# Minibinder variants against a bacterial AbiEii/AbiGii family nucleotidyl transferase

A lone tyrosine sat among the aliphatic and charged side chains of a largely helical site on the target, a bacterial nucleotidyl transferase of the AbiEii/AbiGii toxin family. Variants of a 63-residue, three-helix minibinder were each compared with the baseline, the best design up to that point. All structures and binding effects described here were computed, not measured.

Target sequence: MGLHARAQEVLQAELEIPVVSLEDVYGGKLVAAMDRQHPRDLFDVMQLLAHGGITDGIRRAFVVYLASHNRPIDEVLFPPLRDVRQAFESNFVGMTTEPVELDALLAARDRMIATLQQGLDADERAFLLSLADAAPDWKRIDVAHLSAMPAIQWKLQNLVKLKAANPAKFEAQSKALAEKL

Starting binder sequence: SWTRDQYAAGMLIYHDRFLDKNDDPEAFKFLSALISKVVSGNLSDEELDYYLELFLDFVEKNR

Modelled complex:
Amino acid sequence: MGLHARAQEVLQAELEIPVVSLEDVYGGKLVAAMDRQHPRDLFDVMQLLAHGGITDGIRRAFVVYLASHNRPIDEVLFPPLRDVRQAFESNFVGMTTEPVELDALLAARDRMIATLQQGLDADERAFLLSLADAAPDWKRIDVAHLSAMPAIQWKLQNLVKLKAANPAKFEAQSKALAEKL
Amino acid sequence: SWTRDQYAAGMLIYHDRFLDKNDDPEAFKFLSALISKVVSGNLSDEELDYYLELFLDFVEKNR
């Protein structure tokens, strides 16, 4: 078996999705980094920012994974900043070939948040707002089969339930995103 | 056949799963450096082959 066939066999054994792009991988990593802000997440973001940055394709993937994520959109997109010093000192120091300062990870976090918040185009903003209002405007996002994604269907089902069961809370969550966007 | 980006995506997924199962700082450093080279986008086909061989050697050693 040739080199590429061997590599593909090993890597396909790890892939559970029929098609995975680098943009999809980074889209998911950006949602994780926004949500949990672990030093390892921030290191991966720092490397991305050094090697091409958050491209339009990566940002679009981020919007899809944000829409699929099980937490309210506004809480992930406009996250409270976490104190990461203990995790950095306990779980990250010594994990890199060259030392990485905490301030470098925090700068990467600030750059990531600013780039994602400021870089959303008008259609992406409108889509996220429509989704948060449980009435997604699919035409705003040029992603095939987005409405059929199980995670997005799950999120919509929960939003519809919330709207029916507690309309005041639903409206407060939708308004929170609208005020921040 | 796979593109460079498909190899990079696969390696990133392998990296996350390997580290979820292993607390090995030297393996993290090696895989991170390897993936960084593949992601850079400036590799010739020959250079990609070199990094794929290093990746397969790593997988074999850590089987």
């Amino acid at each position: 078996m040739g080199l590429h066939a061997r590599a593909q066999e090993v890597l396909q054994a790890e892939l559970e999705i029929p098609v995975v792009s680098l943009e999809d991988v980074y889209g998911g990593k950006l949602v994780a980094a926004m949500d949990r802000q672990h030093p390892r997440d921030l290191f991966d973001v720092m490397q991305l920012l050094a090697h091409g940055g958050i491209t339009d394709g990566i940002r679009r993937a981020f919007v899809v994974y944000l829409a699929s994520h099980n937490r309210p959109i506004d809480e992930v997109l406009f996250p409270p900043l976490r104190d990461v010093r203990q995790a950095f000192e306990s779980n990250f120091v010594g994990m890199t070939t060259e030392p990485v300062e905490l301030d470098a990870l925090l700068a990467a976090r600030d750059r990531m948040i600013a780039t994602l918040q400021q870089g959303l185009d008008a259609d992406e903003r409108a889509f996220l707002l429509s989704l948060a209002d449980a009435a997604p405007d699919w035409k705003r996002i040029d992603v095939a089969h987005l409405s059929a994604m199980p995670a997005i269907q799950w999120k919509l089902q929960n939003l519809v339930k919330l709207k029916a069961a507690n309309p005041a809370k639903f409206e407060a969550q939708s308004k929170a995103l609208a005020e921040k966007l | 056949s796979w593109t460079r980006d498909q190899y990079a995506a696969g390696m990133l997924i392998y990296h996350d799963r390997f580290l979820d199962k292993n607390d090995d700082p030297e393996a993290f450093k090696f895989l991170s450096a390897l993936i960084s080279k593949v992601v850079s986008g400036n590799l010739s086909d020959e250079e990609l082959d070199y990094y794929l061989e290093l990746f397969l050697d790593f997988v074999e050693k850590n089987r």

Mutations always refer to the binder.

## L12A

L12A, in helix 1, decreased predicted affinity. Neither the starting design nor this variant could be placed reliably on the target, so no particular contact explained the result. Alanine offers much less nonpolar surface than leucine, which may have mattered.

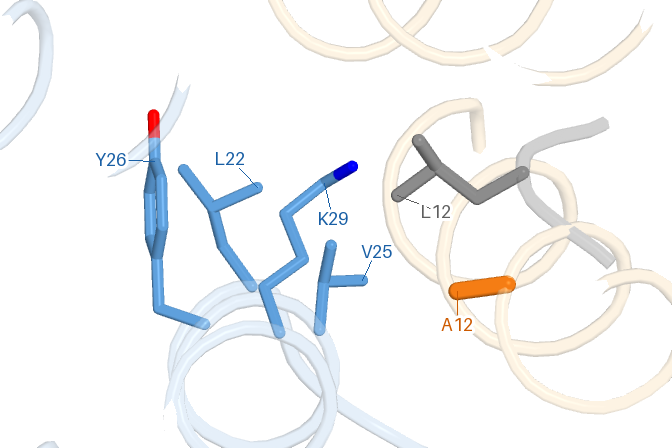
Position 12 in L12A is shown with the old side chain in gray, the new one in orange, and target residues L22, V25, Y26 and K29 in blue. These views use one predicted model apiece and draw its polar contacts as dashes; the text follows the consensus of the predictions, so the two can differ.

## F28Y

The predicted effect of F28Y, in helix 2, was positive. The binder now adopted a well-defined pose, with Y28 lying against target R40 and M95. An aromatic ring suits both arginine and methionine, and the added hydroxyl may have suited the polar surroundings, although no hydrogen bond was identified. F28Y entered the baseline.

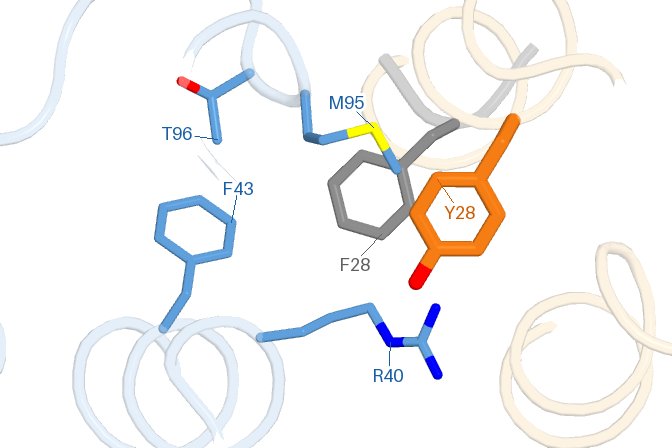
F28Y is shown beside target R40, F43, M95 and T96.

## E53Y

E53Y, in helix 3, left predicted affinity essentially unchanged. The glutamate had rested against target L3, whereas the tyrosine only grazed it. The larger ring apparently found no additional surface to cover, and E53 was kept.

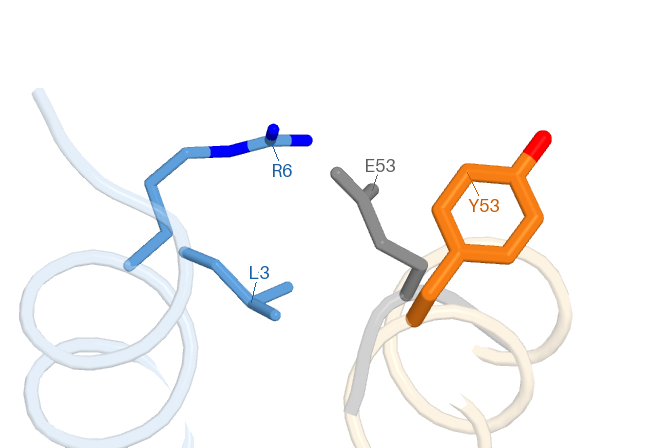
E53Y is shown near target L3 and R6.

## I13S

Predicted affinity fell with I13S, in helix 1. The isoleucine had sat against a hydrophobic cluster formed by target L15, V20 and V25, and with serine the pose became uncertain. A small polar side chain probably covered this cluster poorly, so I13 stayed.

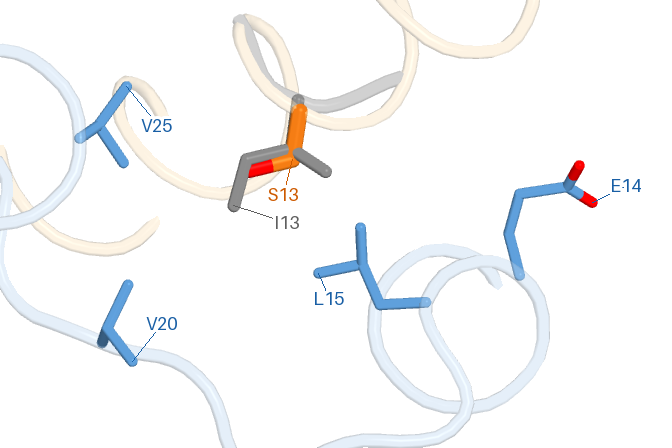
I13S is shown with target E14, L15, V20 and V25.

## Y7F+Y14W+D49E

Combining Y7F and Y14W in helix 1 with D49E in helix 3 had a strongly negative predicted effect. Binder Y7 had hydrogen-bonded to target H4 and Q8 while also contacting L11. Binder Y14 had lain against target E14, and binder D49 had touched target L3 and hydrogen-bonded to H4.

The variant had no reliable pose. It removed a hydroxyl, enlarged a ring and lengthened an acidic side chain at once, so the cause could not be separated. None of the mutations was kept.

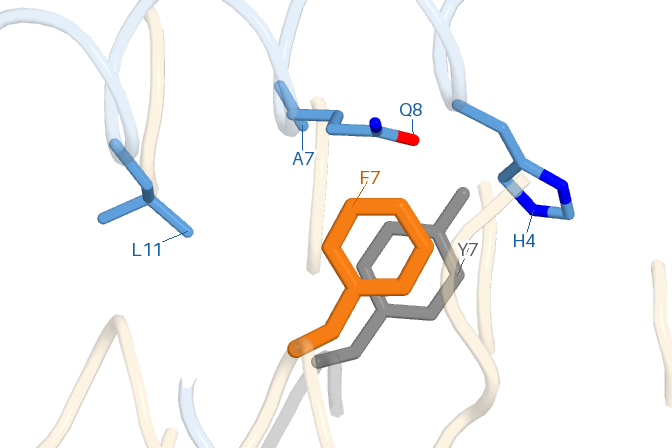
The Y7F mutation is shown with target H4, A7, Q8 and L11.

## Y28L

Y28L lowered predicted affinity. The tyrosine's contacts with target R40 and M95 gave way to an uncertain pose. Since both leucine and the original phenylalanine fared worse than tyrosine, hydrophobicity alone seemed insufficient at this helix 2 position. Y28 was retained.

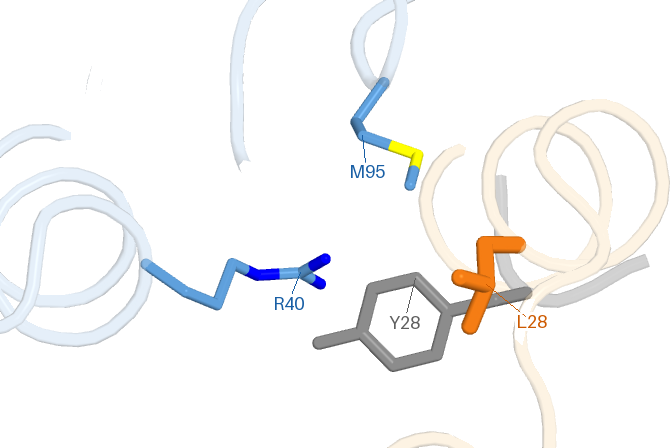
Y28L is shown next to target R40 and M95.

## L52H

L52H, in helix 3, caused a large decrease in predicted affinity. The leucine had nestled against L3 and H4 near the start of the target chain, and the histidine variant could not be docked with confidence. A rigid, polar ring was probably a poor substitute on this patch. L52 remained in place.

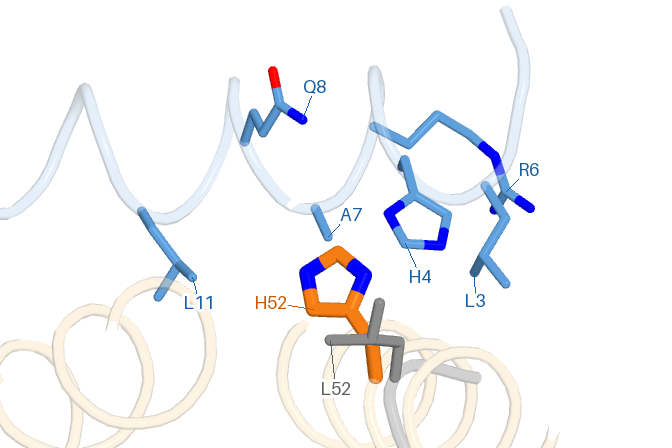
L52H, laid onto the baseline's pose, is shown with target L3, H4, R6, A7, Q8 and L11.

## W2L

With W2L, in the loop preceding helix 1, predicted affinity increased greatly. The tryptophan had contacted target Q8, L11 and Q12, while the leucine contacted Q8 and V19. Binder Q6 and A9 also gained contacts, with target V19 and V20 respectively. Binder Y7 lost its contact with target Q8 and exchanged its earlier hydrogen bonds for one to the backbone of target H4.

The smaller side chain may have let helix 1 settle against the target's valine-containing loop. The new baseline carried W2L+F28Y.

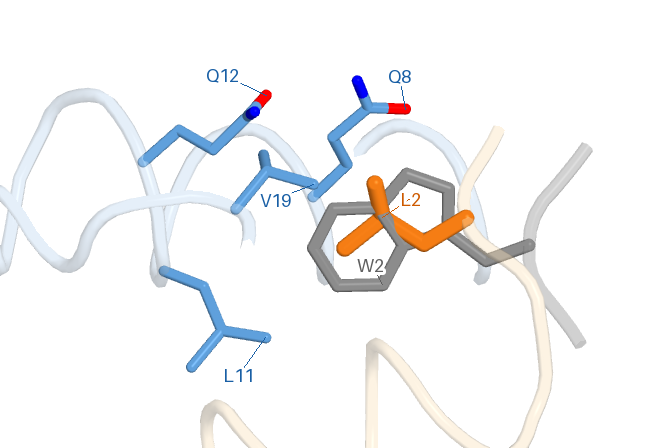
W2L is shown with target Q8, L11, Q12 and V19.

## I35F

The predicted effect of I35F, in helix 2, was strongly negative. The isoleucine had made no consistent contact with the target, and the phenylalanine only brushed target Y26. In helix 3, binder V59 moved from target L15 to V10, binder E60 formed a salt bridge with target R6, and binder L52 lost target H4.

In this sequence, the ring apparently shifted the binder without finding much to pack against. The baseline was unchanged.

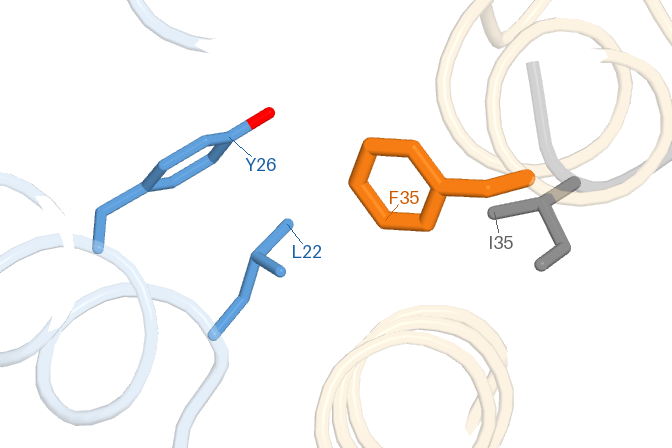
I35F is shown near target L22 and Y26.

## D16N+I35F+N42D

Predicted affinity dropped sharply for D16N+I35F+N42D, and no dependable pose emerged. In helix 1, binder D16 had formed a salt bridge with target K29, despite lying near the like-charged target D44. Neither I35 nor the loop residue N42 had contacted the target consistently.

Asparagine cannot form that salt bridge, but I35F had already been unfavorable alone, so the loss could not be assigned to D16N. The variant was discarded.

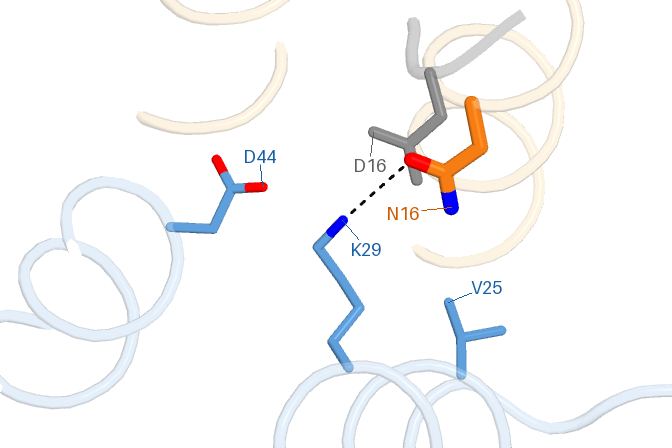
The D16N mutation is shown with target V25, K29 and D44.

## Y7L+H15F+P25E

Y7L and H15F in helix 1, together with P25E in helix 2, had a neutral predicted effect. At binder position 7, leucine contacted target H4 and Q8, giving up the tyrosine's hydrogen bond and its contacts with target A7 and L11. Position 15 had no steady target contact in either form, and position 25 stayed against target M95.

Binder L2 gained a backbone hydrogen bond to target Q8, while binder A9, I13 and Y14 lost or exchanged partners. These changes may have offset one another, and the tyrosine's hydrogen bond appeared dispensable in this combination. The baseline stood.

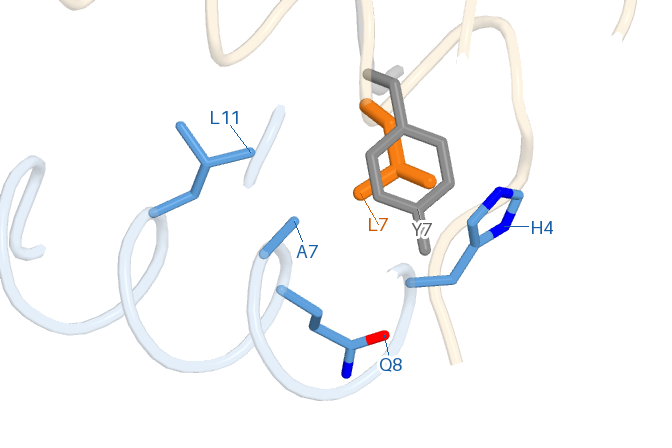
The Y7L mutation is shown with target H4, A7, Q8 and L11.

## L12I+I13F+E53N

A large decrease in predicted affinity followed L12I+I13F+E53N. Binder position 12 kept its contacts with target V25 and K29. At position 13, phenylalanine retained target I17 but traded V25 for P18. Binder E53, which formed a salt bridge with target R6 in this baseline, became an asparagine resting on target L3.

Binder K29 gained a hydrogen bond to the backbone of target G94. The lost charge pair or a poorer fit of the ring at position 13 could have outweighed it, but neither was isolated. The mutations were dropped.

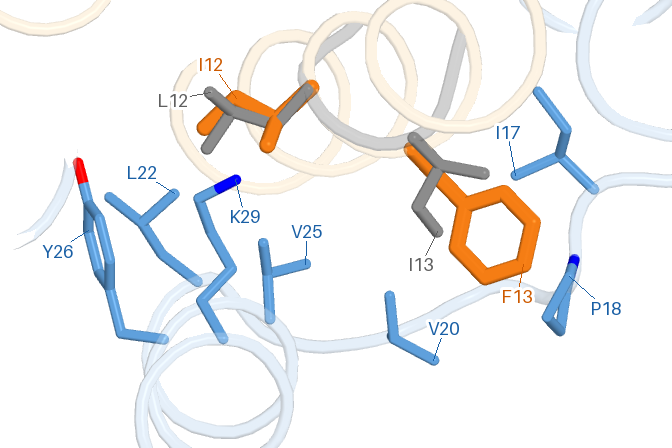
L12I and I13F are shown with target I17, P18, V20, L22, V25, Y26 and K29.

## Q6H

Q6H, in helix 1, had a strongly negative predicted effect. The glutamine had lain against target V19, and with histidine the binder's placement became uncertain. A flexible, unbranched side chain may fit beside this valine better than a ring, although one contact hardly explained so large a loss. Q6H was not kept.

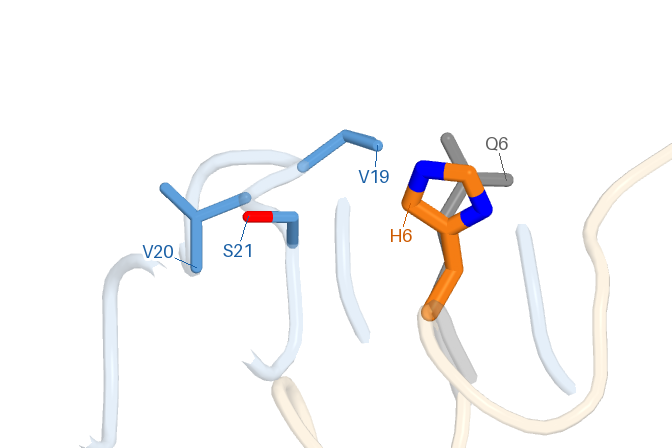
Q6H is shown beside target V19, V20 and S21.

## D5W+G10I+L12W

D5W+G10I+L12W, all in helix 1, greatly reduced predicted affinity. Binder D5 had contacted target L22, binder G10 had lightly touched target L11 and I17, and binder L12 had lain against target V25 and K29.

Every replacement added bulk to the face of the helix nearest the target, and the variant lacked a credible pose. Crowding was a plausible cause, though no single position could be blamed. The baseline was retained.

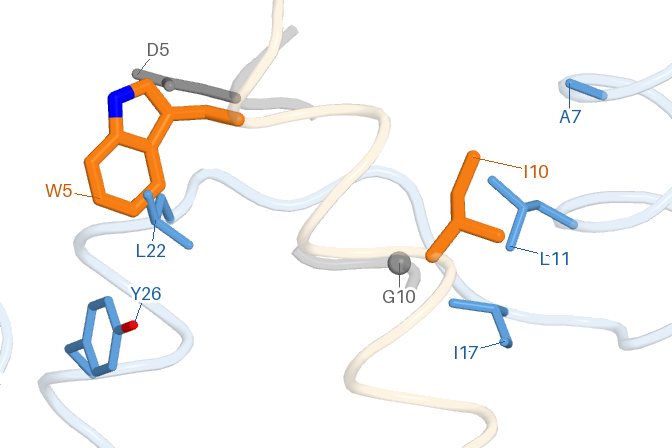
D5W and G10I, laid onto the baseline's pose, are shown with target A7, L11, I17, L22 and Y26.

## R17P+L19M+L48D

The predicted effect of R17P and L19M in helix 1, joined by L48D in helix 3, was strongly negative. Binder R17 had hydrogen-bonded to the backbone of target L15, binder L19 had contacted target R40, and binder L48 had grazed target H4.

No reliable pose remained. Proline tends to break helices, and aspartate put a charge in place of a nonpolar side chain, so damage to the binder's own fold was possible. None of the mutations was adopted.

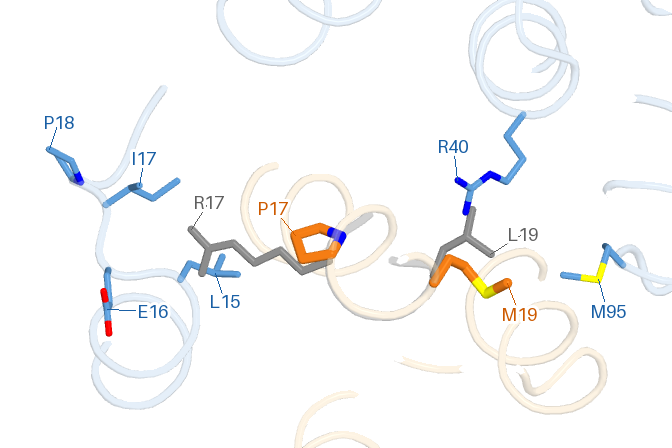
L19M and R17P are shown with target L15, E16, I17, P18, R40 and M95.

## Y14E+P25K+Y28F

Predicted affinity was much lower with Y14E+P25K+Y28F, and the pose was again uncertain. Binder Y14 had covered target L15, while binder P25 and Y28 had both contacted target M95.

The variant placed a charge beside a target leucine and reversed the favorable F28Y mutation. Either could have contributed, as could the lysine at position 25. The baseline did not change.

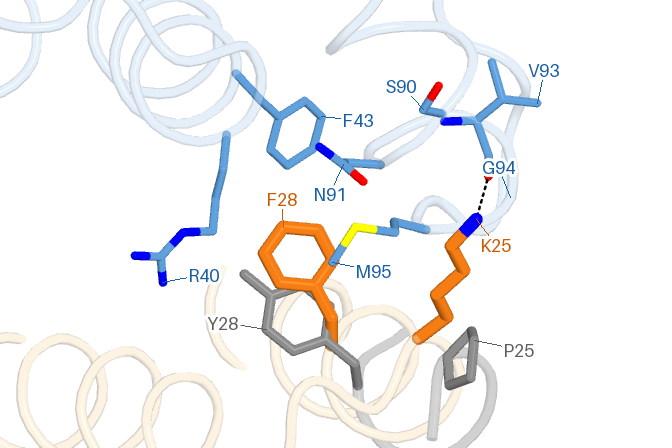
Y28F and P25K are shown with target R40, F43, S90, N91, V93, G94 and M95.

## Q6E+I35F+Y51F

Q6E+I35F+Y51F, with one mutation in each helix, produced a large increase in predicted affinity. Binder E6 kept the glutamine's contact with target V19, and position 51 had no steady target contact before or after. Binder F35, unlike the isoleucine, packed against target Y26, K29, D44 and Q47, a site offering an aromatic neighbor and the aliphatic stems of polar side chains.

Binder D16 gained a salt bridge with target R40, and binder Y7 and Y14 gained contacts with target Q8 and I17 respectively. Binder Y7 lost target L11, binder A9 lost target L22, and binder R17 lost its hydrogen bond to target L15.

Because I35F alone had been strongly unfavorable, Q6E, Y51F or both probably enabled a pose that accommodated the ring. Their individual contributions were unresolved, and all three mutations entered the baseline.

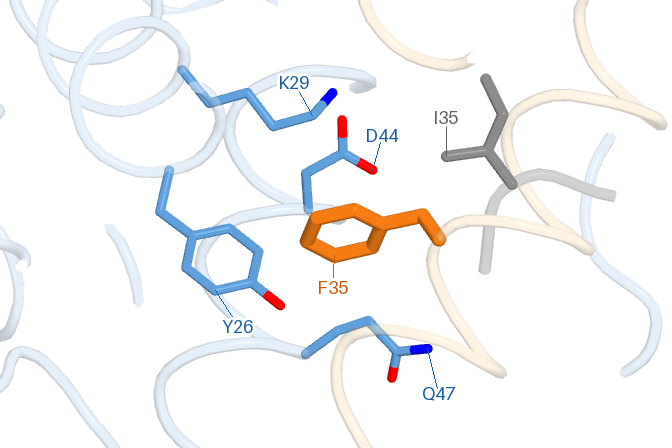
I35F is shown with target Y26, K29, D44 and Q47, with the old binder laid onto the new pose.

## E6G+Y7E+L52Y

E6G+Y7E+L52Y decreased predicted affinity sharply. Binder E6 had contacted target V19. Binder Y7 had lain against target H4, A7 and Q8 and hydrogen-bonded to the H4 backbone, while binder L52 had covered target L3 and H4.

The variant could not be placed with confidence. Glycine may have loosened helix 1, and the other mutations altered the charge and shape presented to the target's first helix. These effects were not separable, and the baseline was kept.

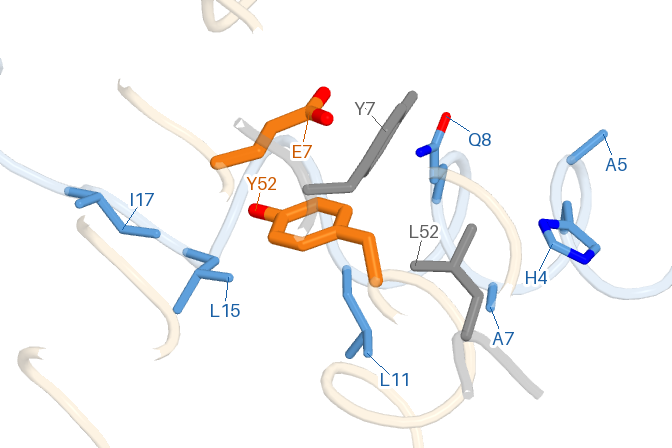
Y7E and L52Y are shown with target H4, A5, A7, Q8, L11, L15 and I17.

## Final design

The best design carried W2L+Q6E+F28Y+I35F+Y51F. It had a confidently modelled interface and much higher predicted affinity than the starting design.

Final binder sequence: SLTRDEYAAGMLIYHDRFLDKNDDPEAYKFLSALFSKVVSGNLSDEELDYFLELFLDFVEKNR

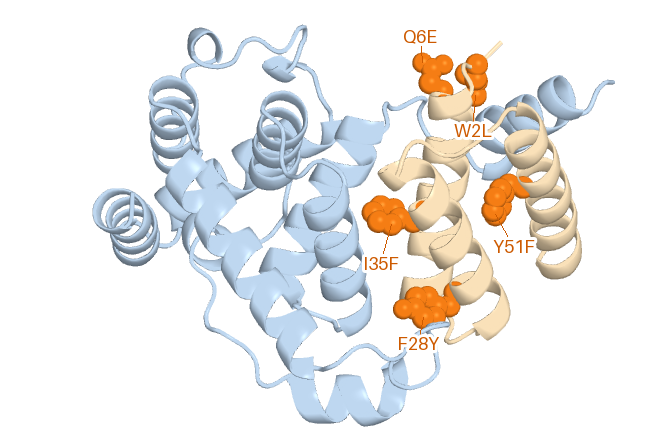
The final complex is shown with the target in pale blue, the binder in pale orange, and side chains that differ from the start as orange spheres.

## What the target wants from a binder

The predictions favored aliphatic side chains on the target's nonpolar patches, with the clearest evidence from single mutations. These were binder L2 against target Q8 and V19, binder I13 against target I17 and V25, and binder L52 against target L3 and H4. Binder L12, beside target V25, also outperformed alanine. Position 6 accepted glutamine or, in combination, glutamate beside target V19.

Aromatic residues were favored in particular settings. Tyrosine was preferred at binder position 28, against target R40, F92 and M95. Phenylalanine at position 35 fitted beside target Y26, but was favorable only in the company of Q6E+Y51F.

The final model also paired binder D16 with target K29 and R40, binder D20 with target R36 and R40, and binder R63 with target E14. Binder F55, L56 and V59 covered the area around target V10, and binder V39 lay against target Y26, Q47, L48 and H51. None of these positions was tested alone.

The predictions disfavored tryptophan at binder position 2, histidine at 6 or 52, small side chains at 12 or 13, and leucine or phenylalanine at 28. Combinations that crowded helix 1 or introduced proline or glycine into it also lowered predicted affinity.